The starting design is an 88-residue helical minibinder, and its target is a carboxypeptidase regulatory-like domain-containing protein from Bacteroidota.

Target sequence: MKKYIIYSLLLSLFLCSCKKNELGGKAEIKGQVKHHTKVIANATVYIKFNAKEFPGTDVSLYNDKVTADANGNYTIKCYKGDYYLYAVGTDVDVPPPSIVKGGAPISVRNKEVVEAELAVTE

Starting binder sequence: ESLEEAKREIEEFIQKYRNYPEVKEVAELVEENKNDEEILREIAEIIRENADEETPEERAKEVRDQAIFNVYNMREARGEPPSSSQHQ

Structure prediction before any mutation:
Amino acid sequence: MKKYIIYSLLLSLFLCSCKKNELGGKAEIKGQVKHHTKVIANATVYIKFNAKEFPGTDVSLYNDKVTADANGNYTIKCYKGDYYLYAVGTDVDVPPPSIVKGGAPISVRNKEVVEAELAVTE
Amino acid sequence: ESLEEAKREIEEFIQKYRNYPEVKEVAELVEENKNDEEILREIAEIIRENADEETPEERAKEVRDQAIFNVYNMREARGEPPSSSQHQ
Repeated sequence: MKKYIIYSLLLSLFLCSCKKNELGGKAEIKGQVKHHTKVIANATVYIKFNAKEFPGTDVSLYNDKVTADANGNYTIKCYKGDYYLYAVGTDVDVPPPSIVKGGAPISVRNKEVVEAELAVTE
Repeated sequence: ESLEEAKREIEEFIQKYRNYPEVKEVAELVEENKNDEEILREIAEIIRENADEETPEERAKEVRDQAIFNVYNMREARGEPPSSSQHQ
């Protein structure tokens, strides 16, 4: 019993220290994903850290992602820095495959709340 | 700001808050990057930008967290391995 508790505690500490490049902090980026006037529900917003230019359409290039809600609203808690946000979603009014996408660079100052609409297009 | 000003600001911070474990982590990060002017200037900027935290404990935590994140991404952008203090 005591041996397993010690090993479990050590493993937990080791696992916690392995996650060093994750979002956190007291700044915030928030807004809506929109195609013209239409909010894009459940869009995925991919996030590239330390970037001022579009990284590309390959989503594996991005460090993290969040999902917009049913009203197209997204929220990202973050540190100060430069980010590139790349939104991908579905608009059923667009001809198949109905994919809309778009991105924008966002710079965030320490503890700032930035409001940013993410415009997507076919 | 000059490199010498950045180094002075870093040393003053580390000495003033030396009793916090978060500041020990900052000191290790600074030592591992002591020959990197861009990283040292960034750490000094982070220290200044968090001077308004309500408590020394909160300041130490915010500086540590921001510095670890930013230095990691600065090195990654250059194609460099993470610093030893950023290893598991």

Binder helix 3 and the following loop present acidic side chains to target lysines: E42, E45 and E49 pair with K80, D52 with K111, and E53 with K26 and K111. On binder helix 4, E62 pairs with target K26, D65 and Q66 rest on target Y79, and F69 lies against target E22, L23, F49 and Y79. Binder Y72 and N73 meet target N21, while Q86 in the tail reaches target K20.

All structures and binding outcomes here are computed predictions, not measurements. Each mutant is made from, and compared with, the best design so far, called the current lead.

## Mutant 1: N70Q

N70Q is predicted to bind better than the starting design. On binder helix 4, asparagine only grazes target K80, whereas glutamine hydrogen-bonds to its backbone. The extra methylene probably brings the amide within reach. This mutant becomes the current lead.

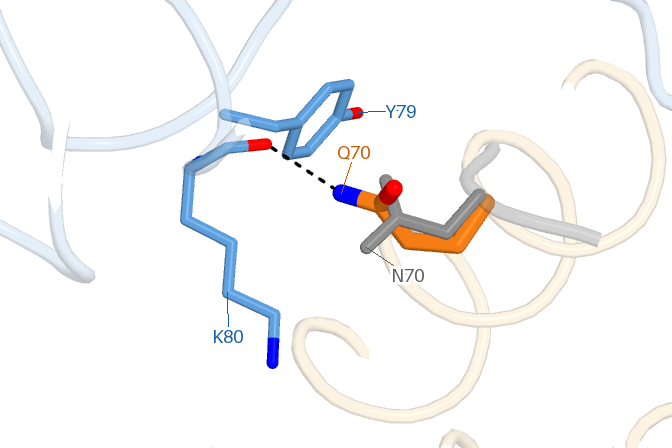
N70Q beside target Y79 and K80, with the old side chain gray, the new one orange and target residues blue. Here and below, any dashes link polar atoms that lie close in one sampled model; the description keeps to bonds found in a majority of the models.

## Mutant 2: E62H, N73D, E76R

Together, E62H, N73D and E76R on helix 4 are predicted to bind far worse. Binder N73 hydrogen-bonds to target N21 and N50, while E62 and E76 make only glancing contact. Aspartate lacks asparagine's side-chain hydrogen-bond donor, which may matter, but the mutant has no reliable pose and the three effects cannot be separated.

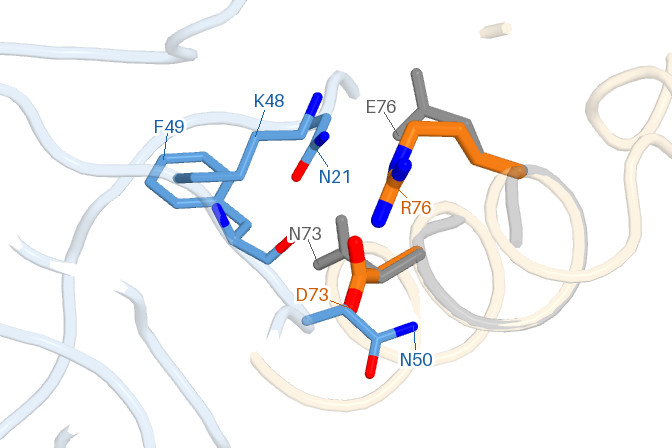
N73D and E76R laid onto the earlier pose, near target N21, K48, F49 and N50.

## Mutant 3: E53T, N73L

Pairing E53T with N73L gives worse predicted binding. Threonine loses the salt bridges to target K26 and K111. Leucine rests on target F49 but gives up the hydrogen bonds to target N21 and N50. Either loss of polar partners could be responsible.

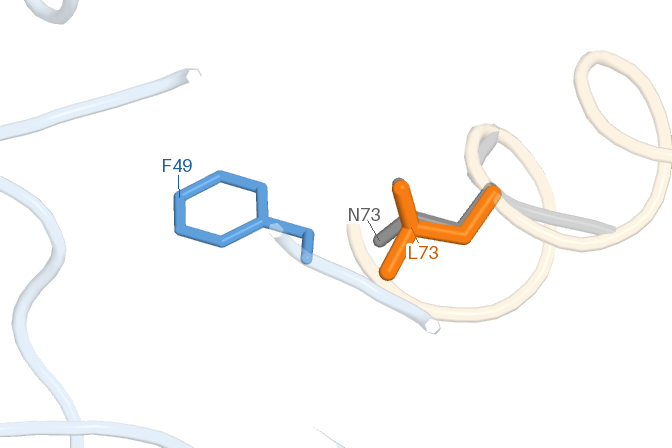
N73L beside target F49, with the old binder laid onto the new pose.

## Mutant 4: Q66N, H87L

With Q66N and H87L, the design is predicted to bind better. Binder N66 rests on target Y79 as glutamine did, and L87 gives up the tail histidine's faint contacts. Elsewhere, binder E62, Q70 and Y72 gain packing on target K26, K80 and K20, respectively, although F69 leaves target L23. The helix may seat better, but neither mutation can be credited alone. Both join the current lead.

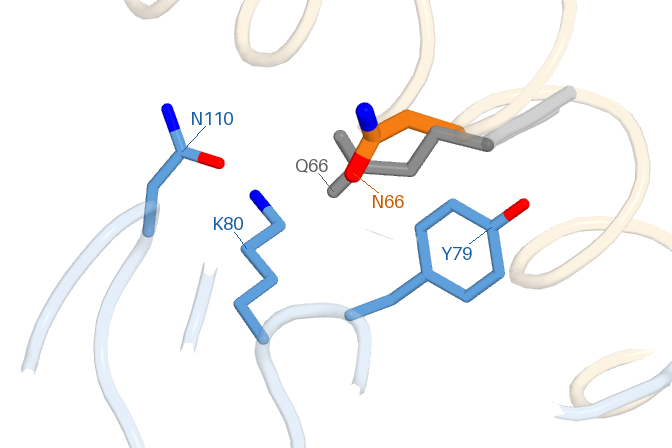
Q66N near target Y79, K80 and N110.

## Mutant 5: N33Y

N33Y is predicted to bind far worse. Neither side chain at this helix 2 position holds onto the target, yet binder I68 and Q86 lose interactions with target K19. Direct contacts do not explain the result; the bulky ring may disturb the binder's own shape.

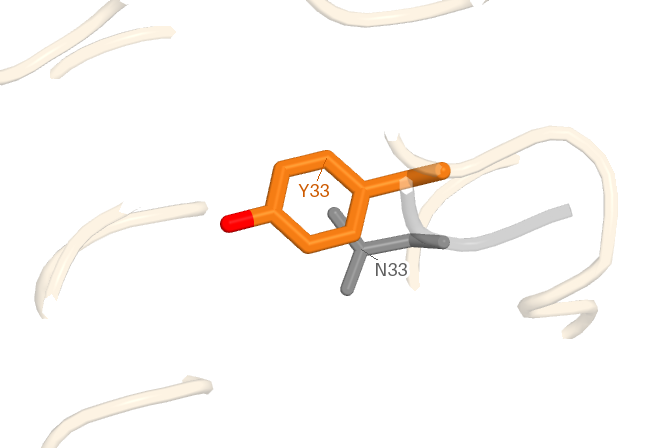
N33Y, with no target residue close enough to draw.

## Mutant 6: E49K

Predicted binding is far worse with E49K. Binder E49 forms a salt bridge with target K80, packs against K80 and N110, and makes a backbone hydrogen bond with N110. The mutant yields no dependable pose. Lysine removes the carboxylate and puts positive charge beside target K80, which probably repels it.

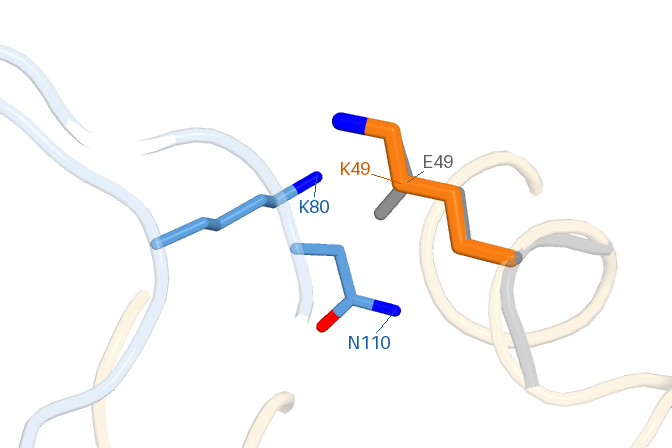
E49K laid onto the earlier pose, beside target K80 and N110.

## Mutant 7: E62Y, I68H, E76Q

The helix 4 combination E62Y, I68H and E76Q is predicted to bind far worse. In the current lead, binder E62 lies against target K26, I68 against target K19, and E76 brushes target N21. The mutant cannot be placed with confidence, so no single mutation can be blamed.

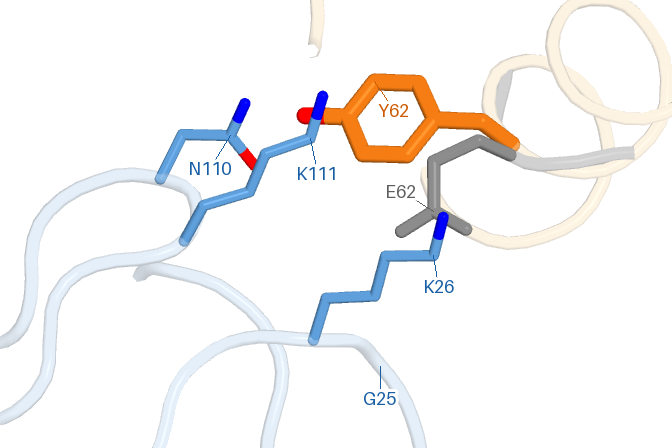
E62Y laid onto the earlier pose, near target G25, K26, N110 and K111.

## Mutant 8: E28L

E28L is predicted to bind worse. This helix 2 position has no lasting target contact with either side chain, so the contacts leave the decline unexplained.

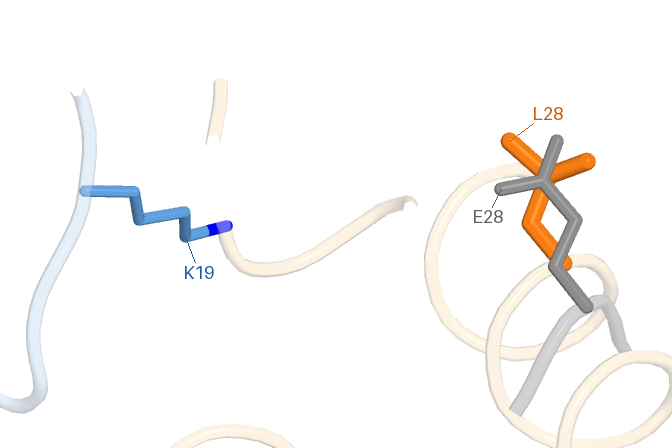
E28L with target K19 nearby.

## Mutant 9: P56A, Q86S

The mutant carrying P56A and Q86S is predicted to bind worse. Binder position 56 stays off the target. Q86 packs against target K19 and hydrogen-bonds to its backbone, whereas the shorter serine keeps no steady hold. Binder E25 and I68 also lose that lysine. A loosened tail is plausible, though P56A may contribute.

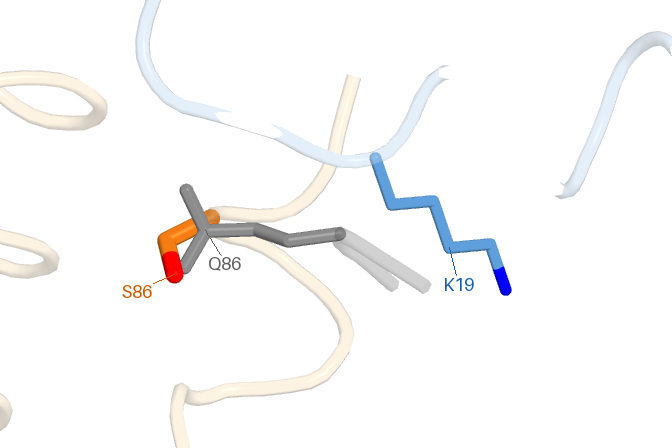
Q86S beside target K19.

## Mutant 10: E49Q, I68S

E49Q with I68S makes predicted binding far worse, and no trustworthy pose emerges. Glutamine keeps glutamate's length but lacks the charge that pairs with target K80. Serine removes the hydrophobic bulk that lay against target K19. Either or both could matter.

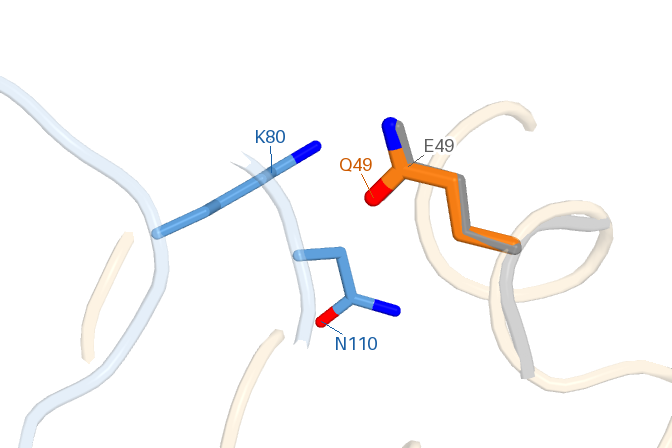
E49Q laid onto the earlier pose, beside target K80 and N110.

## Mutant 11: Y72L

Y72L is predicted to bind worse. The binder's tyrosine spans target K20 and N21, while leucine reaches only N21. Binder E25 and I68 lose target K19, and F69 trades target E22 for L23. A broad ring seems to cover this loop better than a compact aliphatic group.

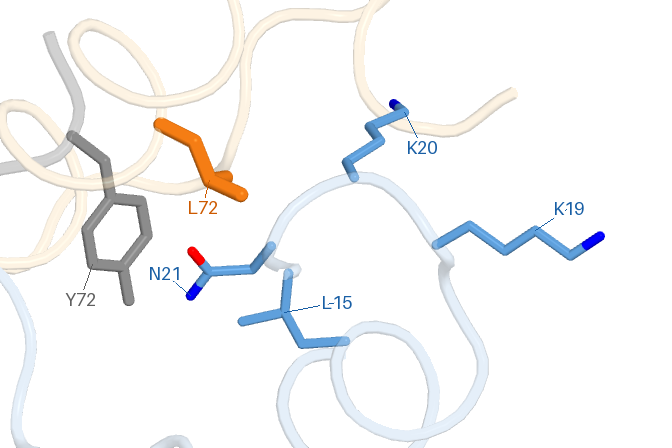
Y72L near target L15, K19, K20 and N21.

## Mutant 12: E42D, E53N, Q88R

Combining E42D, E53N and Q88R is predicted to worsen binding. The shorter D42 loses the salt bridge to target K80, and neutral N53 loses those to target K26 and K111. Binder R88 gains a backbone hydrogen bond with target K20, and E62 a salt bridge with target K26, but the gains apparently do not cover the losses.

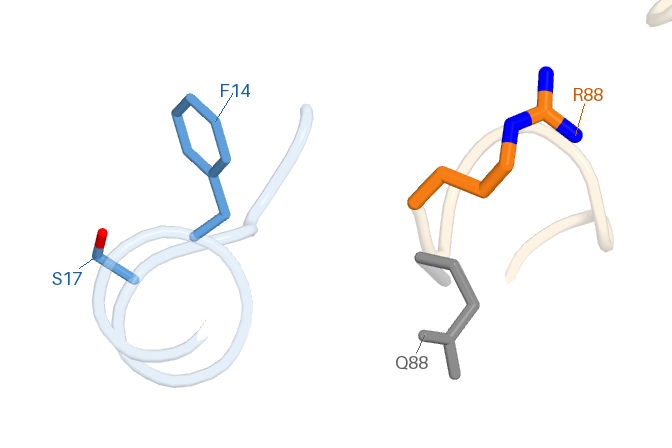
Q88R near target F14 and S17.

## Mutant 13: E25D, E28K, D65L

The set E25D, E28K and D65L is predicted to bind far worse. Binder D25 loses the salt bridge to target K19, K28 stays off the target, and L65 rests on target Y79 as aspartate did. Binder Q86 also loses interactions with target K19, and E49 its hydrogen bond to target N110. These scattered losses single out no one mutation.

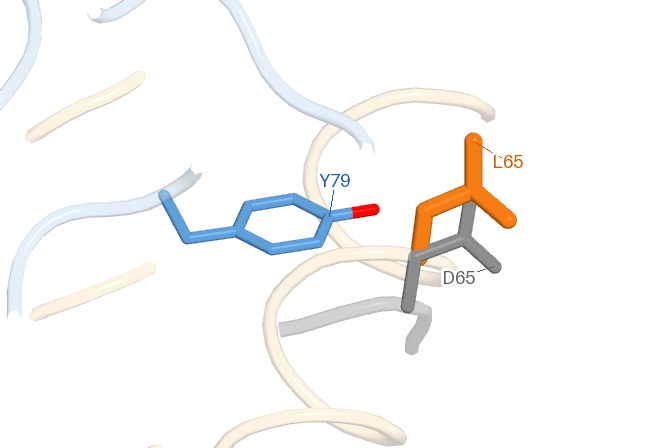
D65L beside target Y79.

## Mutant 14: R59Y

R59Y is predicted to bind better. Neither side chain at this helix 4 position steadily touches the target, and binder I68 even loses target K19, so the contacts do not explain the gain. Removing a positive charge may help against a lysine-rich surface. R59Y enters the current lead.

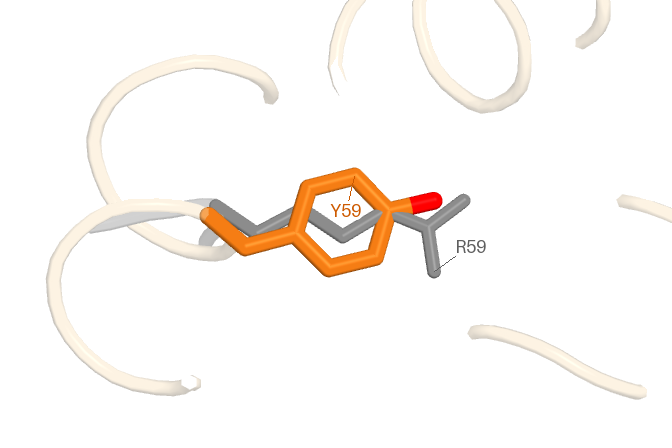
R59Y, with no target residue close enough to draw.

## Mutant 15: E49S, D52W, Q86W

With E49S, D52W and Q86W, predicted binding is far worse. Binder S49 keeps the backbone hydrogen bond with target N110 but loses target K80, and W52 loses the salt bridge to target K111. Binder W86 leans on target K20 instead of bonding to the K19 backbone. The large rings apparently cannot make up for the lost polar interactions.

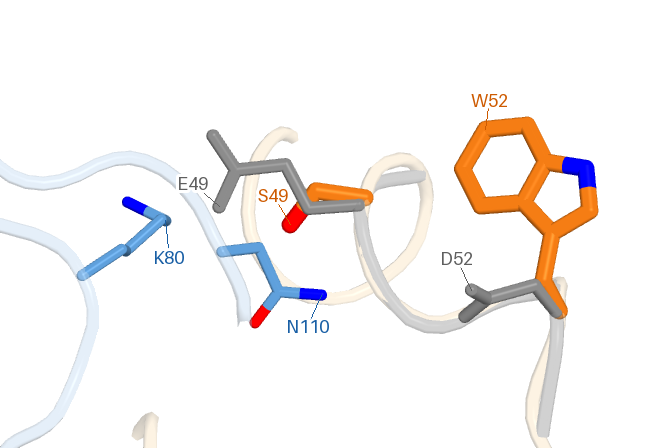
E49S and D52W near target K80 and N110, with the old binder laid onto the new pose.

## Mutant 16: E49D, E53L, E76D

E49D, E53L and E76D together are predicted to bind far worse. Binder D49 touches target N110 and K111 but no longer K80, suggesting that reach matters as well as charge. Binder L53 loses the salt bridges to target K26 and K111, and D76 drops a faint contact with target N21. The mutations' individual shares are unknown.

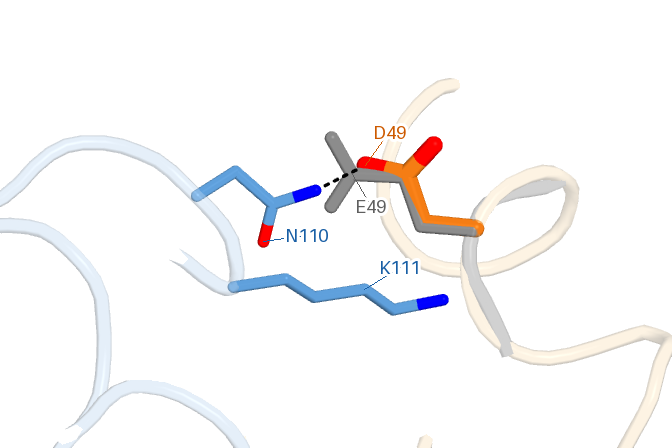
E49D near target N110 and K111, with the old binder laid onto the new pose.

## Mutant 17: E28K, E62Y, S83P

The combination E28K, E62Y and S83P is predicted to bind better. Where binder E62 rested only on target K26, tyrosine spreads over target G25, K26, Y79 and K111 and hydrogen-bonds to the K26 backbone. Binder K28 and P83 stay off the target, while E25 loses its salt bridge to target K19. The tyrosine is the likeliest contributor, but it is not isolated, and its presence in mutant 7 suggests that context matters. All three mutations are kept.

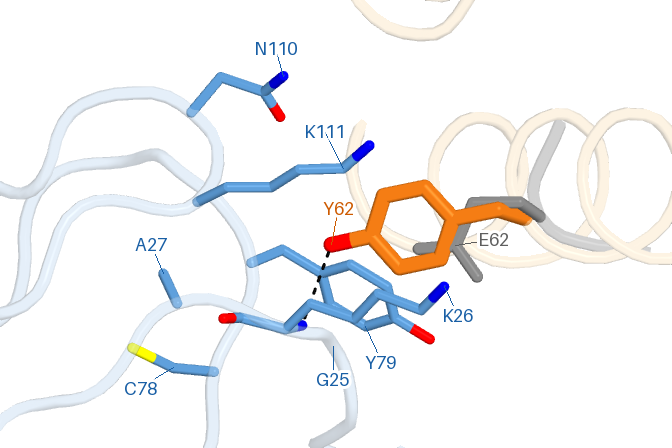
E62Y among target G25, K26, A27, C78, Y79, N110 and K111.

## What the target favors

Mutant 17 is the best design overall and is predicted to bind far better than the start, with a confidently modelled interface. It carries E28K, R59Y, E62Y, Q66N, N70Q, S83P and H87L.

Final binder sequence: ESLEEAKREIEEFIQKYRNYPEVKEVAKLVEENKNDEEILREIAEIIRENADEETPEEYAKYVRDNAIFQVYNMREARGEPPPSSQLQ

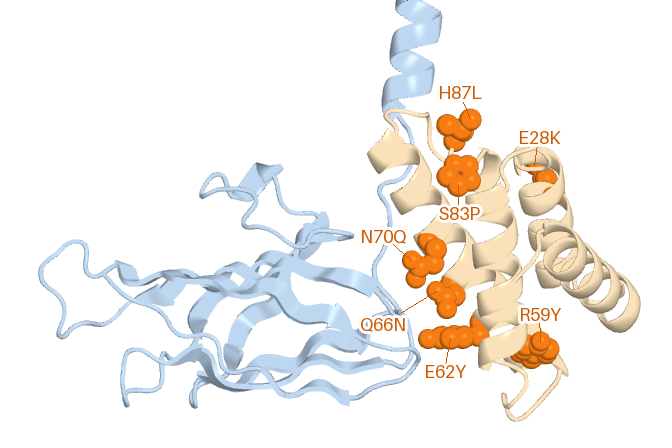
The final complex, with the target pale blue, the binder pale orange and side chains that differ from the start as orange spheres.

The predictions favor an acidic binder face against the target's lysines: E42, E45 and E49 for K80, D52 for K111, and E53 for K26 and K111. Glutamate at 49 appears especially important, since every mutant replacing it is predicted to bind far worse, though only E49K is tested alone.

On binder helix 4, they favor aromatic rings at 62, 69 and 72, covering target Y79 and the K19 to K26 loop. Amides supply hydrogen bonds, with binder Q70 reaching the target K80 backbone, N73 reaching target N21, and Q86 in the tail holding target K19.

The predictions argue against reversing, neutralizing or shortening the acids that meet target K80, K26 and K111, and against replacing binder Y72 with leucine. Positions off the interface also need care, since N33Y and E28L each worsen predicted binding without steadily touching the target.